The starting design was a nanobody (VHH) of 120 residues, modelled against a bacterial acyl carrier protein.

Target sequence: MSVQHEIRQFIIDNFLMGQDSDDLKDDSSFLEEGVIDSTGVLELVGFLEENYNIKVEDEELIPENLDSIKNICAYIKLKRSN

Starting nanobody: EVQLVESGGGLVQAGGSLRLSCAASGFTLSDANVYWYRQAPGKEREWVAAIYFFDITEYADSVKGRFTISRDNSKNTVYLQMNSLKPEDTAVYYCNVKWRPVGEPSEDYWGQGTQVTVSS

Computed backbone of the complex, before any changes:
Amino acid sequence: MSVQHEIRQFIIDNFLMGQDSDDLKDDSSFLEEGVIDSTGVLELVGFLEENYNIKVEDEELIPENLDSIKNICAYIKLKRSN
Amino acid sequence: EVQLVESGGGLVQAGGSLRLSCAASGFTLSDANVYWYRQAPGKEREWVAAIYFFDITEYADSVKGRFTISRDNSKNTVYLQMNSLKPEDTAVYYCNVKWRPVGEPSEDYWGQGTQVTVSS
Repeated sequence: MSVQHEIRQFIIDNFLMGQDSDDLKDDSSFLEEGVIDSTGVLELVGFLEENYNIKVEDEELIPENLDSIKNICAYIKLKRSN
Repeated sequence: EVQLVESGGGLVQAGGSLRLSCAASGFTLSDANVYWYRQAPGKEREWVAAIYFFDITEYADSVKGRFTISRDNSKNTVYLQMNSLKPEDTAVYYCNVKWRPVGEPSEDYWGQGTQVTVSS
């Protein structure tokens, strides 16, 4: 199962009540679409750390790393290759 | 060039209040994590408060319930409202931004600091 698929499924299950939508593109902004609120960001970070065995540092907790499926996939790929 | 400028420090009686400001230029604070630190004479710099990119806030135990961090994006400014000040809050207060896009070097910006003195 690809990282992209795993992230999309987590978003669907936890923030979209299990309902996938063509409107949620890989590059859709979570902030602009209102998909995730502040508590949701913490839940997302917890999932990423547990599922991919990484540590999200405070300075990495920024929209450029986390605000879309595409951004998260790029973030995970680079974090795991280190 | 990125600059952070703190202001609002001064001399205040114990029990009083001050509002510190951190104004940014060359950088947009609305997408950043912003921190307040303080350093008292003879002591190490210590973290005080943070405001994160979804406006999640955190506070050191020593200031919880007395200090409030906030952001005004229209002014590109972060504030630290300090209430019920104690002499042990006396310090130079620093604004700090830490920023690390994945695959890029970390950036760590500091202001010059503003003095807060709380008299008994």

All structures and outcomes described here were computed, and none should be taken as an experimental finding. Residues are numbered sequentially along each chain, without an antibody numbering scheme.

The nanobody's CDR2 residues Tyr52, Phe53, Phe54 and Ile56 covered a largely hydrophobic target surface that included Leu31, Val41, Leu42 and Leu61. From CDR1, Asp31 rested on target Pro63, and Asn33 hydrogen-bonded to the backbone of target Asp58 and Leu61. CDR3, from Trp99 to Val102, ran along the target's acidic stretch between Glu59 and Asn65 and reached its Tyr75 and Leu78. Each variant was compared with the baseline, the best design up to that point, and every mutation was in the nanobody.

## Variant 1: position 52

The mutation p.Tyr52Asp was predicted to be damaging. The CDR2 tyrosine had lain against target Asp58 and Leu61, whereas the variant could not be placed reliably on the target. Aspartate probably offered too little surface to the leucine while bringing a negative charge near Asp58. The starting design remained the baseline.

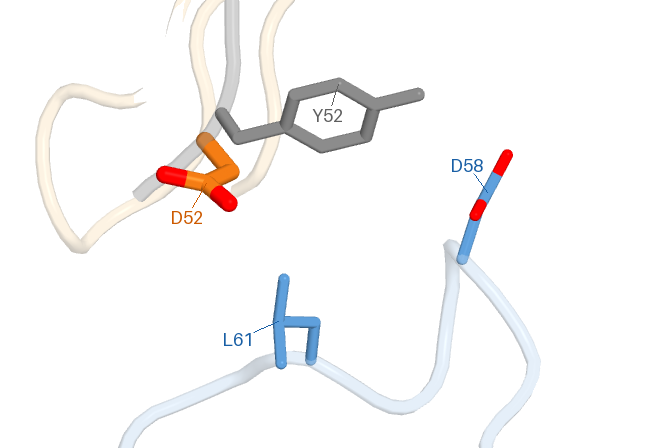
Close-up of p.Tyr52Asp beside target Asp58 and Leu61, with the old side chain in gray, the new one in orange and target residues in blue. The close-ups each come from a single predicted structure, whose polar contacts are dashed; only those that persist from model to model count as bonds in the text.

## Variant 2: positions 101 and 102

With p.Pro101Trp/p.Val102Ile, the modelled interface deteriorated. In CDR3, Pro101 had touched target Ile62 and Glu64, while Val102 had sat against Asn65, Tyr75 and Leu78, its backbone hydrogen-bonded to Asn65. No dependable binding arrangement emerged. The larger side chains may have crowded the loop, but their effects could not be separated, and neither was kept.

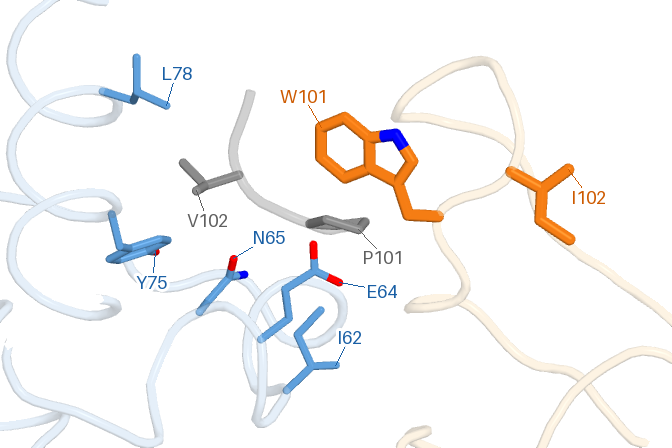
The p.Pro101Trp/p.Val102Ile variant laid onto the baseline pose, with target Ile62, Glu64, Asn65, Tyr75 and Leu78.

## Variant 3: positions 33 and 54

The p.Asn33Ile/p.Phe54Asp variant was predicted to bind more weakly and was dropped. Its position on the target was uncertain. Isoleucine could not make the side-chain hydrogen bonds of Asn33, and aspartate put a charge where Phe54 had covered target Leu31, Ser38 and Val41. Either change could have been responsible.

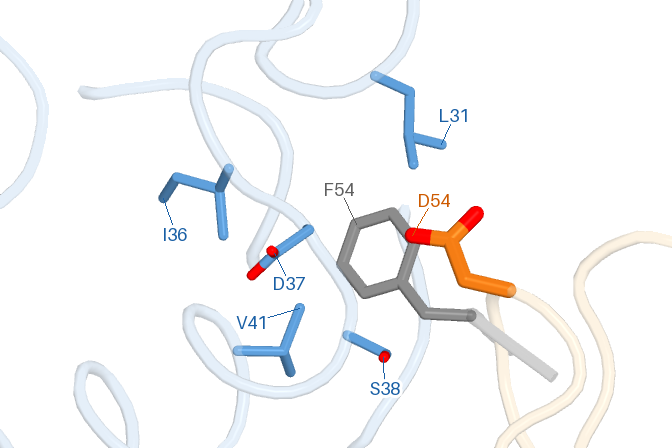
The p.Phe54Asp mutation laid onto the baseline pose, near target Leu31, Ser38 and Val41.

## Variant 4: position 53

Introducing p.Phe53Glu was predicted to diminish binding, so the baseline stood. Phe53 had nestled among target Val41, Leu61, Ile62 and Pro63, and the glutamate variant found no convincing fit. Burying a carboxylate among nonpolar side chains means stripping away its water without supplying new partners, a likely cost here.

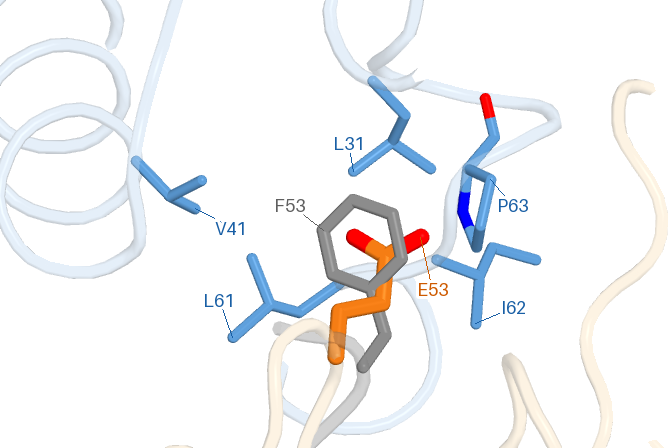
The p.Phe53Glu variant laid onto the baseline pose, among target Val41, Leu61, Ile62 and Pro63.

## Variant 5: position 53

With p.Phe53Trp, the modelled interface improved, and this variant became the baseline. Tryptophan kept the phenylalanine's partners and also reached target Leu31 and Leu66, suggesting that the larger ring filled the hydrophobic site more completely.

Its neighbours adjusted too. Phe54 left target Leu31, met Leu42 and gained a backbone hydrogen bond to Ser38, while Tyr52 lost contact with target Asp58, and Ile56 with Leu42.

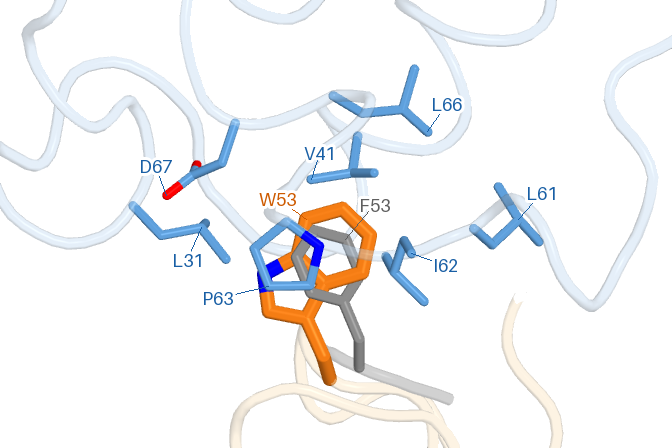
Close-up of p.Phe53Trp with target Leu31, Val41, Leu61, Ile62, Pro63 and Leu66.

## Variant 6: positions 55 and 101

The pair p.Asp55His/p.Pro101Val was predicted to be advantageous, and both mutations entered the baseline. In CDR2, Asp55 had only grazed target Ser38, and histidine brushed Ser38 and Leu31. Val101 kept the proline's contact with target Glu64 but not with Ile62. Meanwhile, Trp53 gained a hydrogen bond to the backbone of target Leu61 and lost touch with Leu66.

Removing a negative charge near an acidic protein may have helped, as may freeing the loop from proline's constraint. Neither mutation was tested alone.

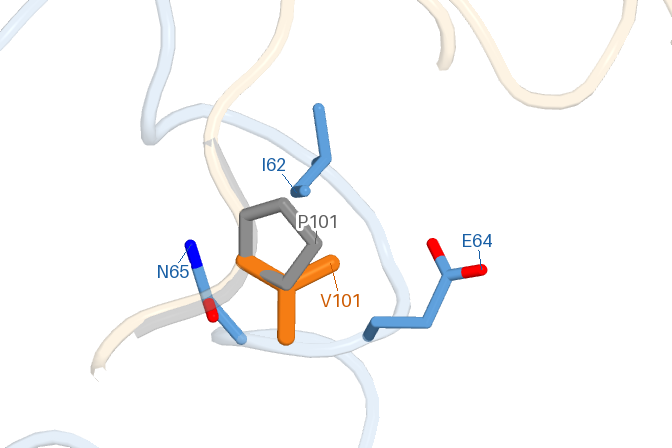
Close-up of p.Pro101Val with target Ile62, Glu64 and Asn65.

## Variant 7: position 100

The mutation p.Arg100Leu was predicted to diminish binding and was not kept. In this baseline, the CDR3 arginine formed a salt bridge with target Glu60, although it also lay near the positively charged Lys79. Leucine preserved the backbone hydrogen bonds to target Glu59 and Asn65 and touched both glutamates, but could not form the salt bridge. That attraction apparently outweighed any repulsion from the lysine.

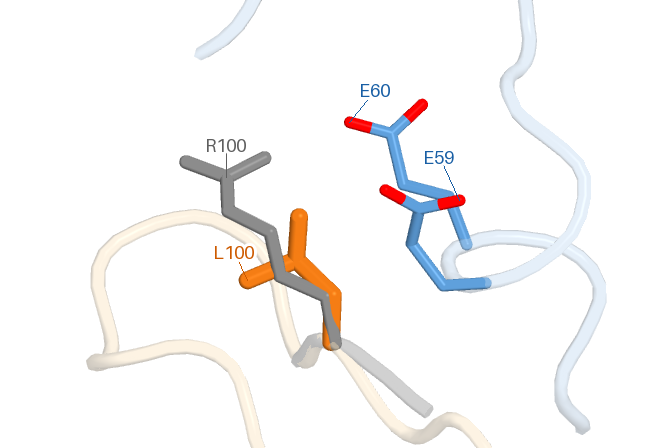
Close-up of p.Arg100Leu beside target Glu59 and Glu60.

## Variant 8: position 55

The p.His55Gln mutation was predicted to be tolerated, with no clear gain or loss. Histidine had skimmed target Leu31 and Ser38, and glutamine skimmed only Ser38, while nanobody Asp31 settled against target Pro63. This peripheral position seemed to have no particular need for the histidine ring. His55 stayed in the baseline.

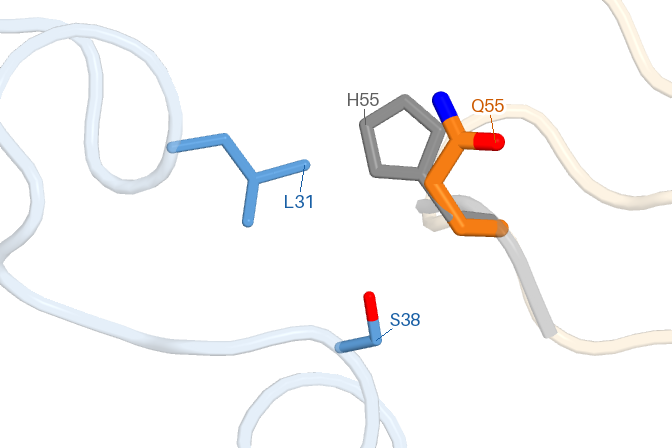
Close-up of p.His55Gln near target Leu31 and Ser38.

## Variant 9: position 101

With p.Val101Ile, predicted binding was essentially unchanged. Isoleucine leaned on target Glu64 as valine had, and nanobody Lys98 picked up a contact with target Glu59. The extra carbon found no new partner, which may explain why it added nothing. Val101 was retained.

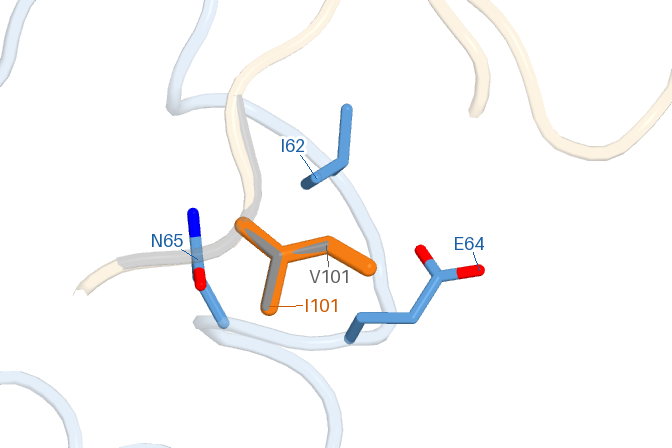
Close-up of p.Val101Ile with target Ile62, Glu64 and Asn65.

## Variant 10: position 32

The mutation p.Ala32Tyr was predicted to boost binding and was carried into the baseline. This CDR1 alanine had made no consistent contact with the target, whereas tyrosine reached Ile62. The ring probably helped by covering more of a hydrophobic side chain that nanobody Trp53 and Trp99 already flanked.

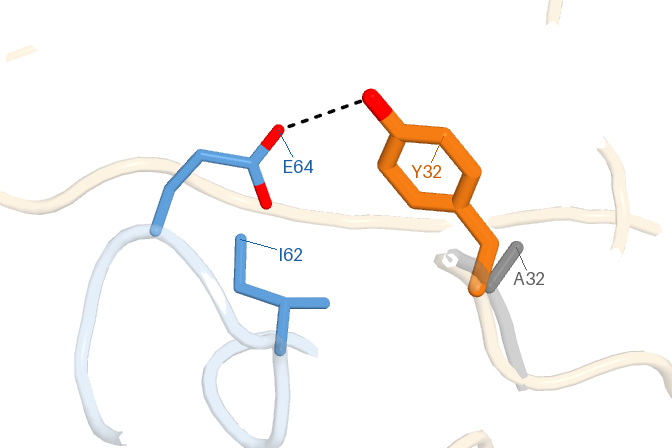
Close-up of p.Ala32Tyr with target Ile62 and Glu64.

## Variant 11: position 54

With p.Phe54Thr, the modelled interface deteriorated sharply. Phe54 had spread across target Ser38, Val41 and Leu42, its backbone hydrogen-bonded to Ser38, and the threonine variant had no well-defined placement. A short, partly polar side chain presumably could not cover that surface. This mutation alone showed how heavily the model relied on Phe54, which was kept.

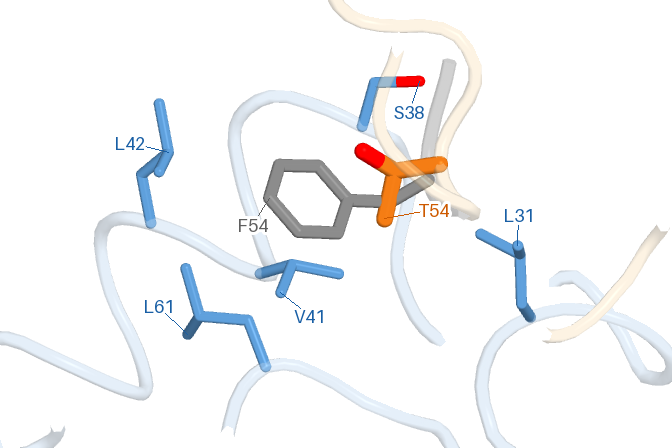
The p.Phe54Thr variant laid onto the baseline pose, with target Ser38, Val41 and Leu42.

## Variant 12: positions 52 and 100

The p.Tyr52Asn/p.Arg100Leu variant was predicted to bind far more weakly and was discarded. It could not be positioned with confidence, having lost both the ring that lay on target Leu61 and the charge that paired with Glu60. The leucine mutation alone had been milder, on an earlier baseline, so losing Tyr52 probably added to the damage, even with an uncharged replacement.

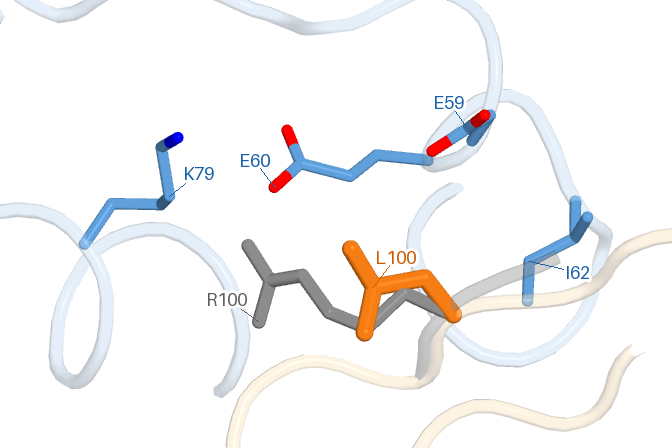
Close-up of p.Arg100Leu with target Glu59, Glu60, Ile62 and Lys79.

## Variant 13: positions 54 and 100

Combining p.Phe54Leu/p.Arg100Leu was predicted to be severely damaging, and the baseline held. Leu54 still touched target Ser38, Val41 and Leu42, but lacked the backbone hydrogen bond to Ser38. Leu100 again gave up the salt bridge. Nanobody Tyr52 gained contact and a hydrogen bond with target Asp58, evidently too little to compensate. Touching the same residues did not necessarily make leucine equivalent to a broad, flat ring.

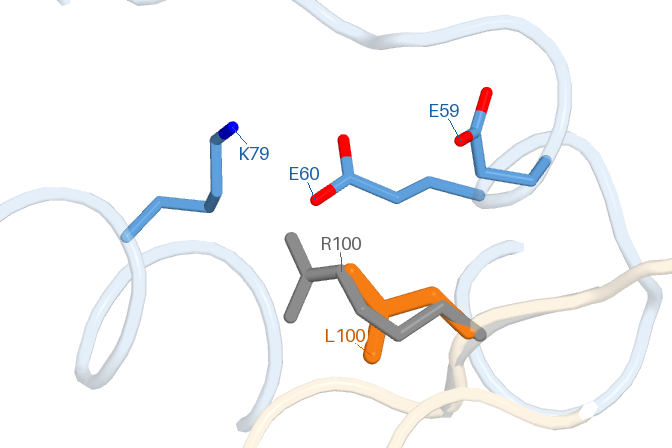
Close-up of p.Arg100Leu near target Glu59, Glu60 and Lys79.

## Variant 14: position 100

Tested alone on the current baseline, p.Arg100Leu was again predicted to weaken binding, and arginine stayed. As before, the backbone hydrogen bonds survived and the salt bridge to target Glu60 did not. Because this loss was smaller than in variants 12 and 13, their mutations at positions 52 and 54 appeared to carry costs of their own.

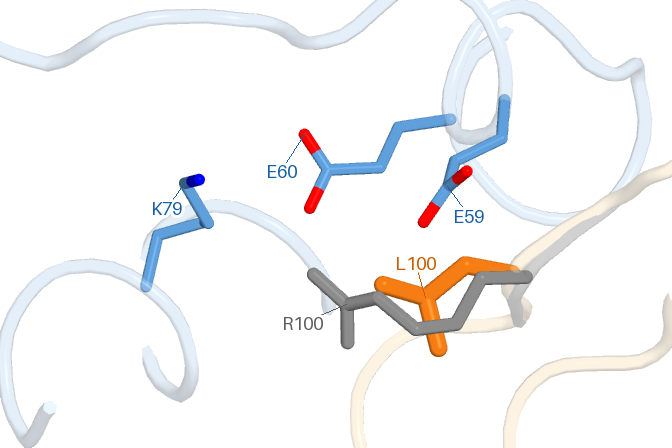
The p.Arg100Leu side chains shown with target Glu59, Glu60 and Lys79.

## Variant 15: positions 33 and 54

The modelled interface deteriorated with p.Asn33Leu/p.Phe54His, and neither mutation was adopted. Leu33 touched target Asp58 but lost the asparagine's hydrogen bonds to the target backbone. His54 kept the backbone bond to target Ser38 and the contacts with Ser38 and Val41, while trading Leu42 for Leu31. Elsewhere, Tyr52 met target Asp58, and Arg100 no longer pressed against Glu59. Histidine's flat ring may have partly mimicked phenylalanine, but the cost could not be divided between the mutations.

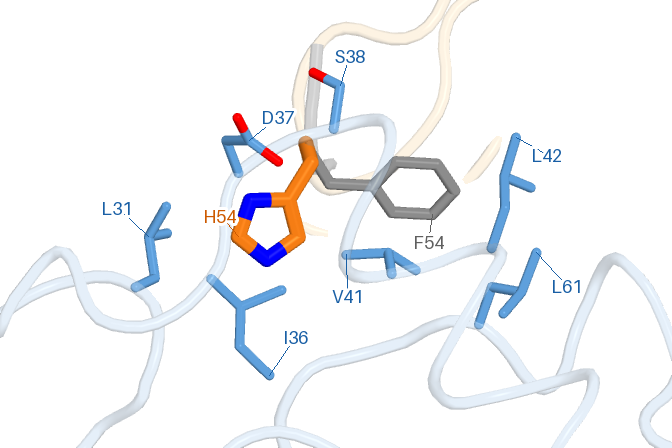
Close-up of p.Phe54His with target Leu31, Ser38, Val41 and Leu42.

## Variant 16: position 106

The p.Ser106Asp variant was predicted to bind more weakly. This CDR3 serine had hydrogen-bonded to target Glu59, and aspartate instead placed a negative charge beside that carboxylate. Exchanging a hydrogen bond for repulsion was the likely cause, and Ser106 was kept.

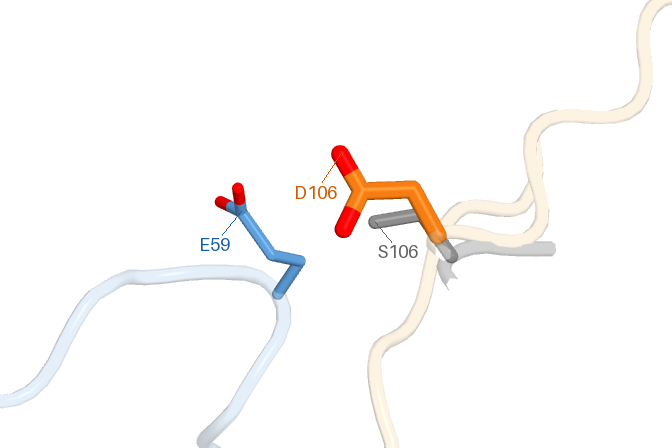
Close-up of p.Ser106Asp beside target Glu59.

## Variant 17: positions 31 and 54

Together, p.Asp31Tyr/p.Phe54Lys were predicted to diminish binding greatly and were set aside. Nanobody Asp31 had been in only marginal contact with target Ile62 and Pro63, whereas tyrosine lay against target Leu31 and Pro63. Lys54, however, held no stable contact with the target. Tyr52 gained contact and a hydrogen bond with target Asp58, and Ile56 reached Val41.

Given the threonine result, losing Phe54 was the likelier cause, though Tyr31 was never tested alone. Even on an acidic target, a positive charge seemed ill-suited to this hydrophobic patch.

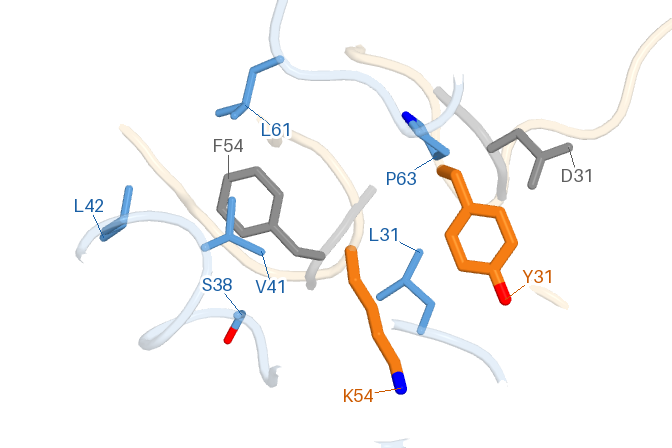
Close-up of p.Asp31Tyr/p.Phe54Lys with target Leu31, Ser38, Val41, Leu42 and Pro63.

## Variant 18: position 32

The mutation p.Tyr32Leu was predicted to be tolerated, performing about as well as the baseline, which kept its tyrosine. Leucine made only glancing contact with target Ile62, where the ring had sat firmly. The contacts therefore did not fully explain the result, but it suggested that bulk mattered more here than aromaticity.

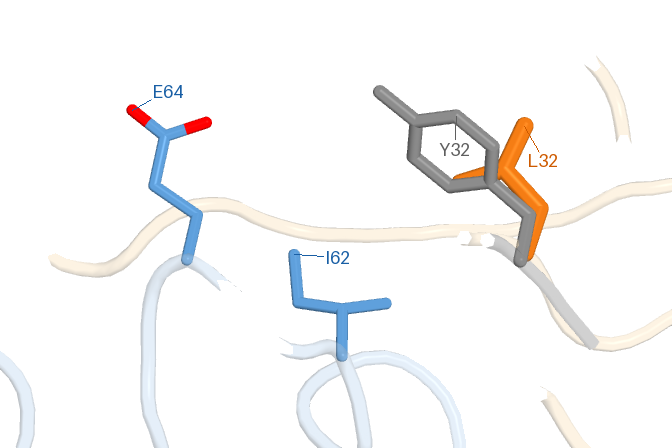
Close-up of p.Tyr32Leu with target Ile62 and Glu64.

## Variant 19: position 53

With p.Trp53Ile, the design was predicted to bind much more weakly, and tryptophan was retained. In this baseline, Trp53 touched target Val41, Leu61, Ile62, Pro63, Leu66 and Asp67, while isoleucine reached only Leu61 and Ile62. Neighbouring Phe54 shifted onto target Leu31, losing Leu42 and its backbone hydrogen bond to Ser38. Hydrophobicity alone seemed insufficient: the large ring probably both filled the site and held its neighbour in place.

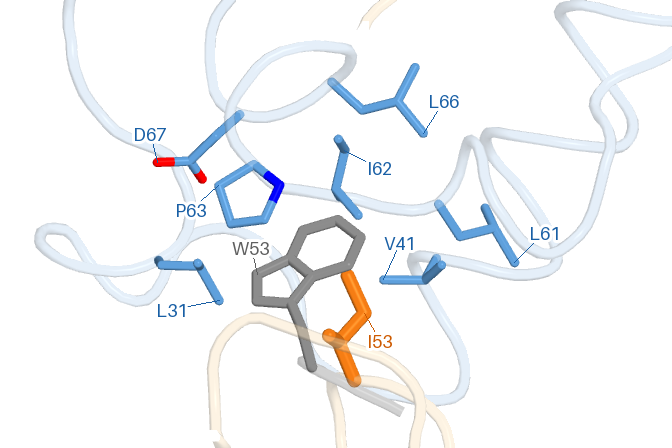
Close-up of p.Trp53Ile with target Val41, Leu61, Ile62, Pro63, Leu66 and Asp67.

## The final design and the target's preferences

The best design was variant 10, carrying p.Ala32Tyr/p.Phe53Trp/p.Asp55His/p.Pro101Val. It was predicted to bind far more tightly than the starting nanobody, and its interface was modelled with confidence.

Final nanobody: EVQLVESGGGLVQAGGSLRLSCAASGFTLSDYNVYWYRQAPGKEREWVAAIYWFHITEYADSVKGRFTISRDNSKNTVYLQMNSLKPEDTAVYYCNVKWRVVGEPSEDYWGQGTQVTVSS

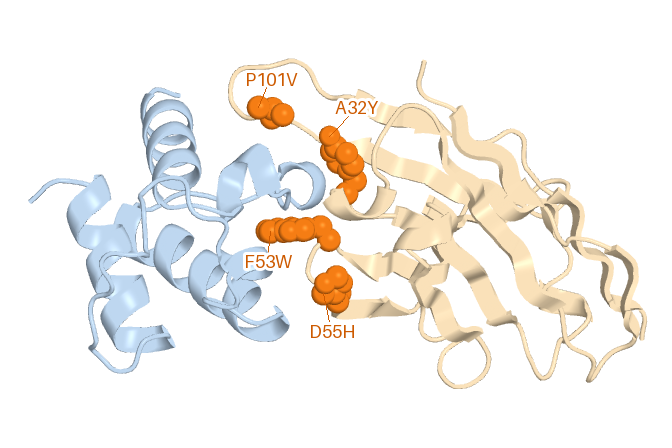
The whole final complex, with the target in pale blue, the nanobody in pale orange and the side chains that differ from the start as orange spheres.

Above all, the predictions favored aromatic side chains in CDR2: tryptophan at position 53 in the hollow around target Val41, Leu61 and Pro63, phenylalanine at 54 across Ser38, Val41 and Leu42, and tyrosine at 52 against Leu61. A bulky residue at 32, tyrosine or leucine, was favored near target Ile62.

Along the target's acidic stretch, they favored arginine at 100 for Glu60 and serine at 106 for Glu59. Asn33, bonded to the target backbone, and Val102, against target Asn65, Tyr75 and Leu78, appeared worth preserving, though neither was mutated alone. Position 55 accepted histidine or glutamine, and position 101 valine or isoleucine.

The predictions argued against shrinking the CDR2 aromatics, putting charges on the hydrophobic patch, giving up the salt bridge to target Glu60, or placing an acidic side chain beside target Asp58 or Glu59.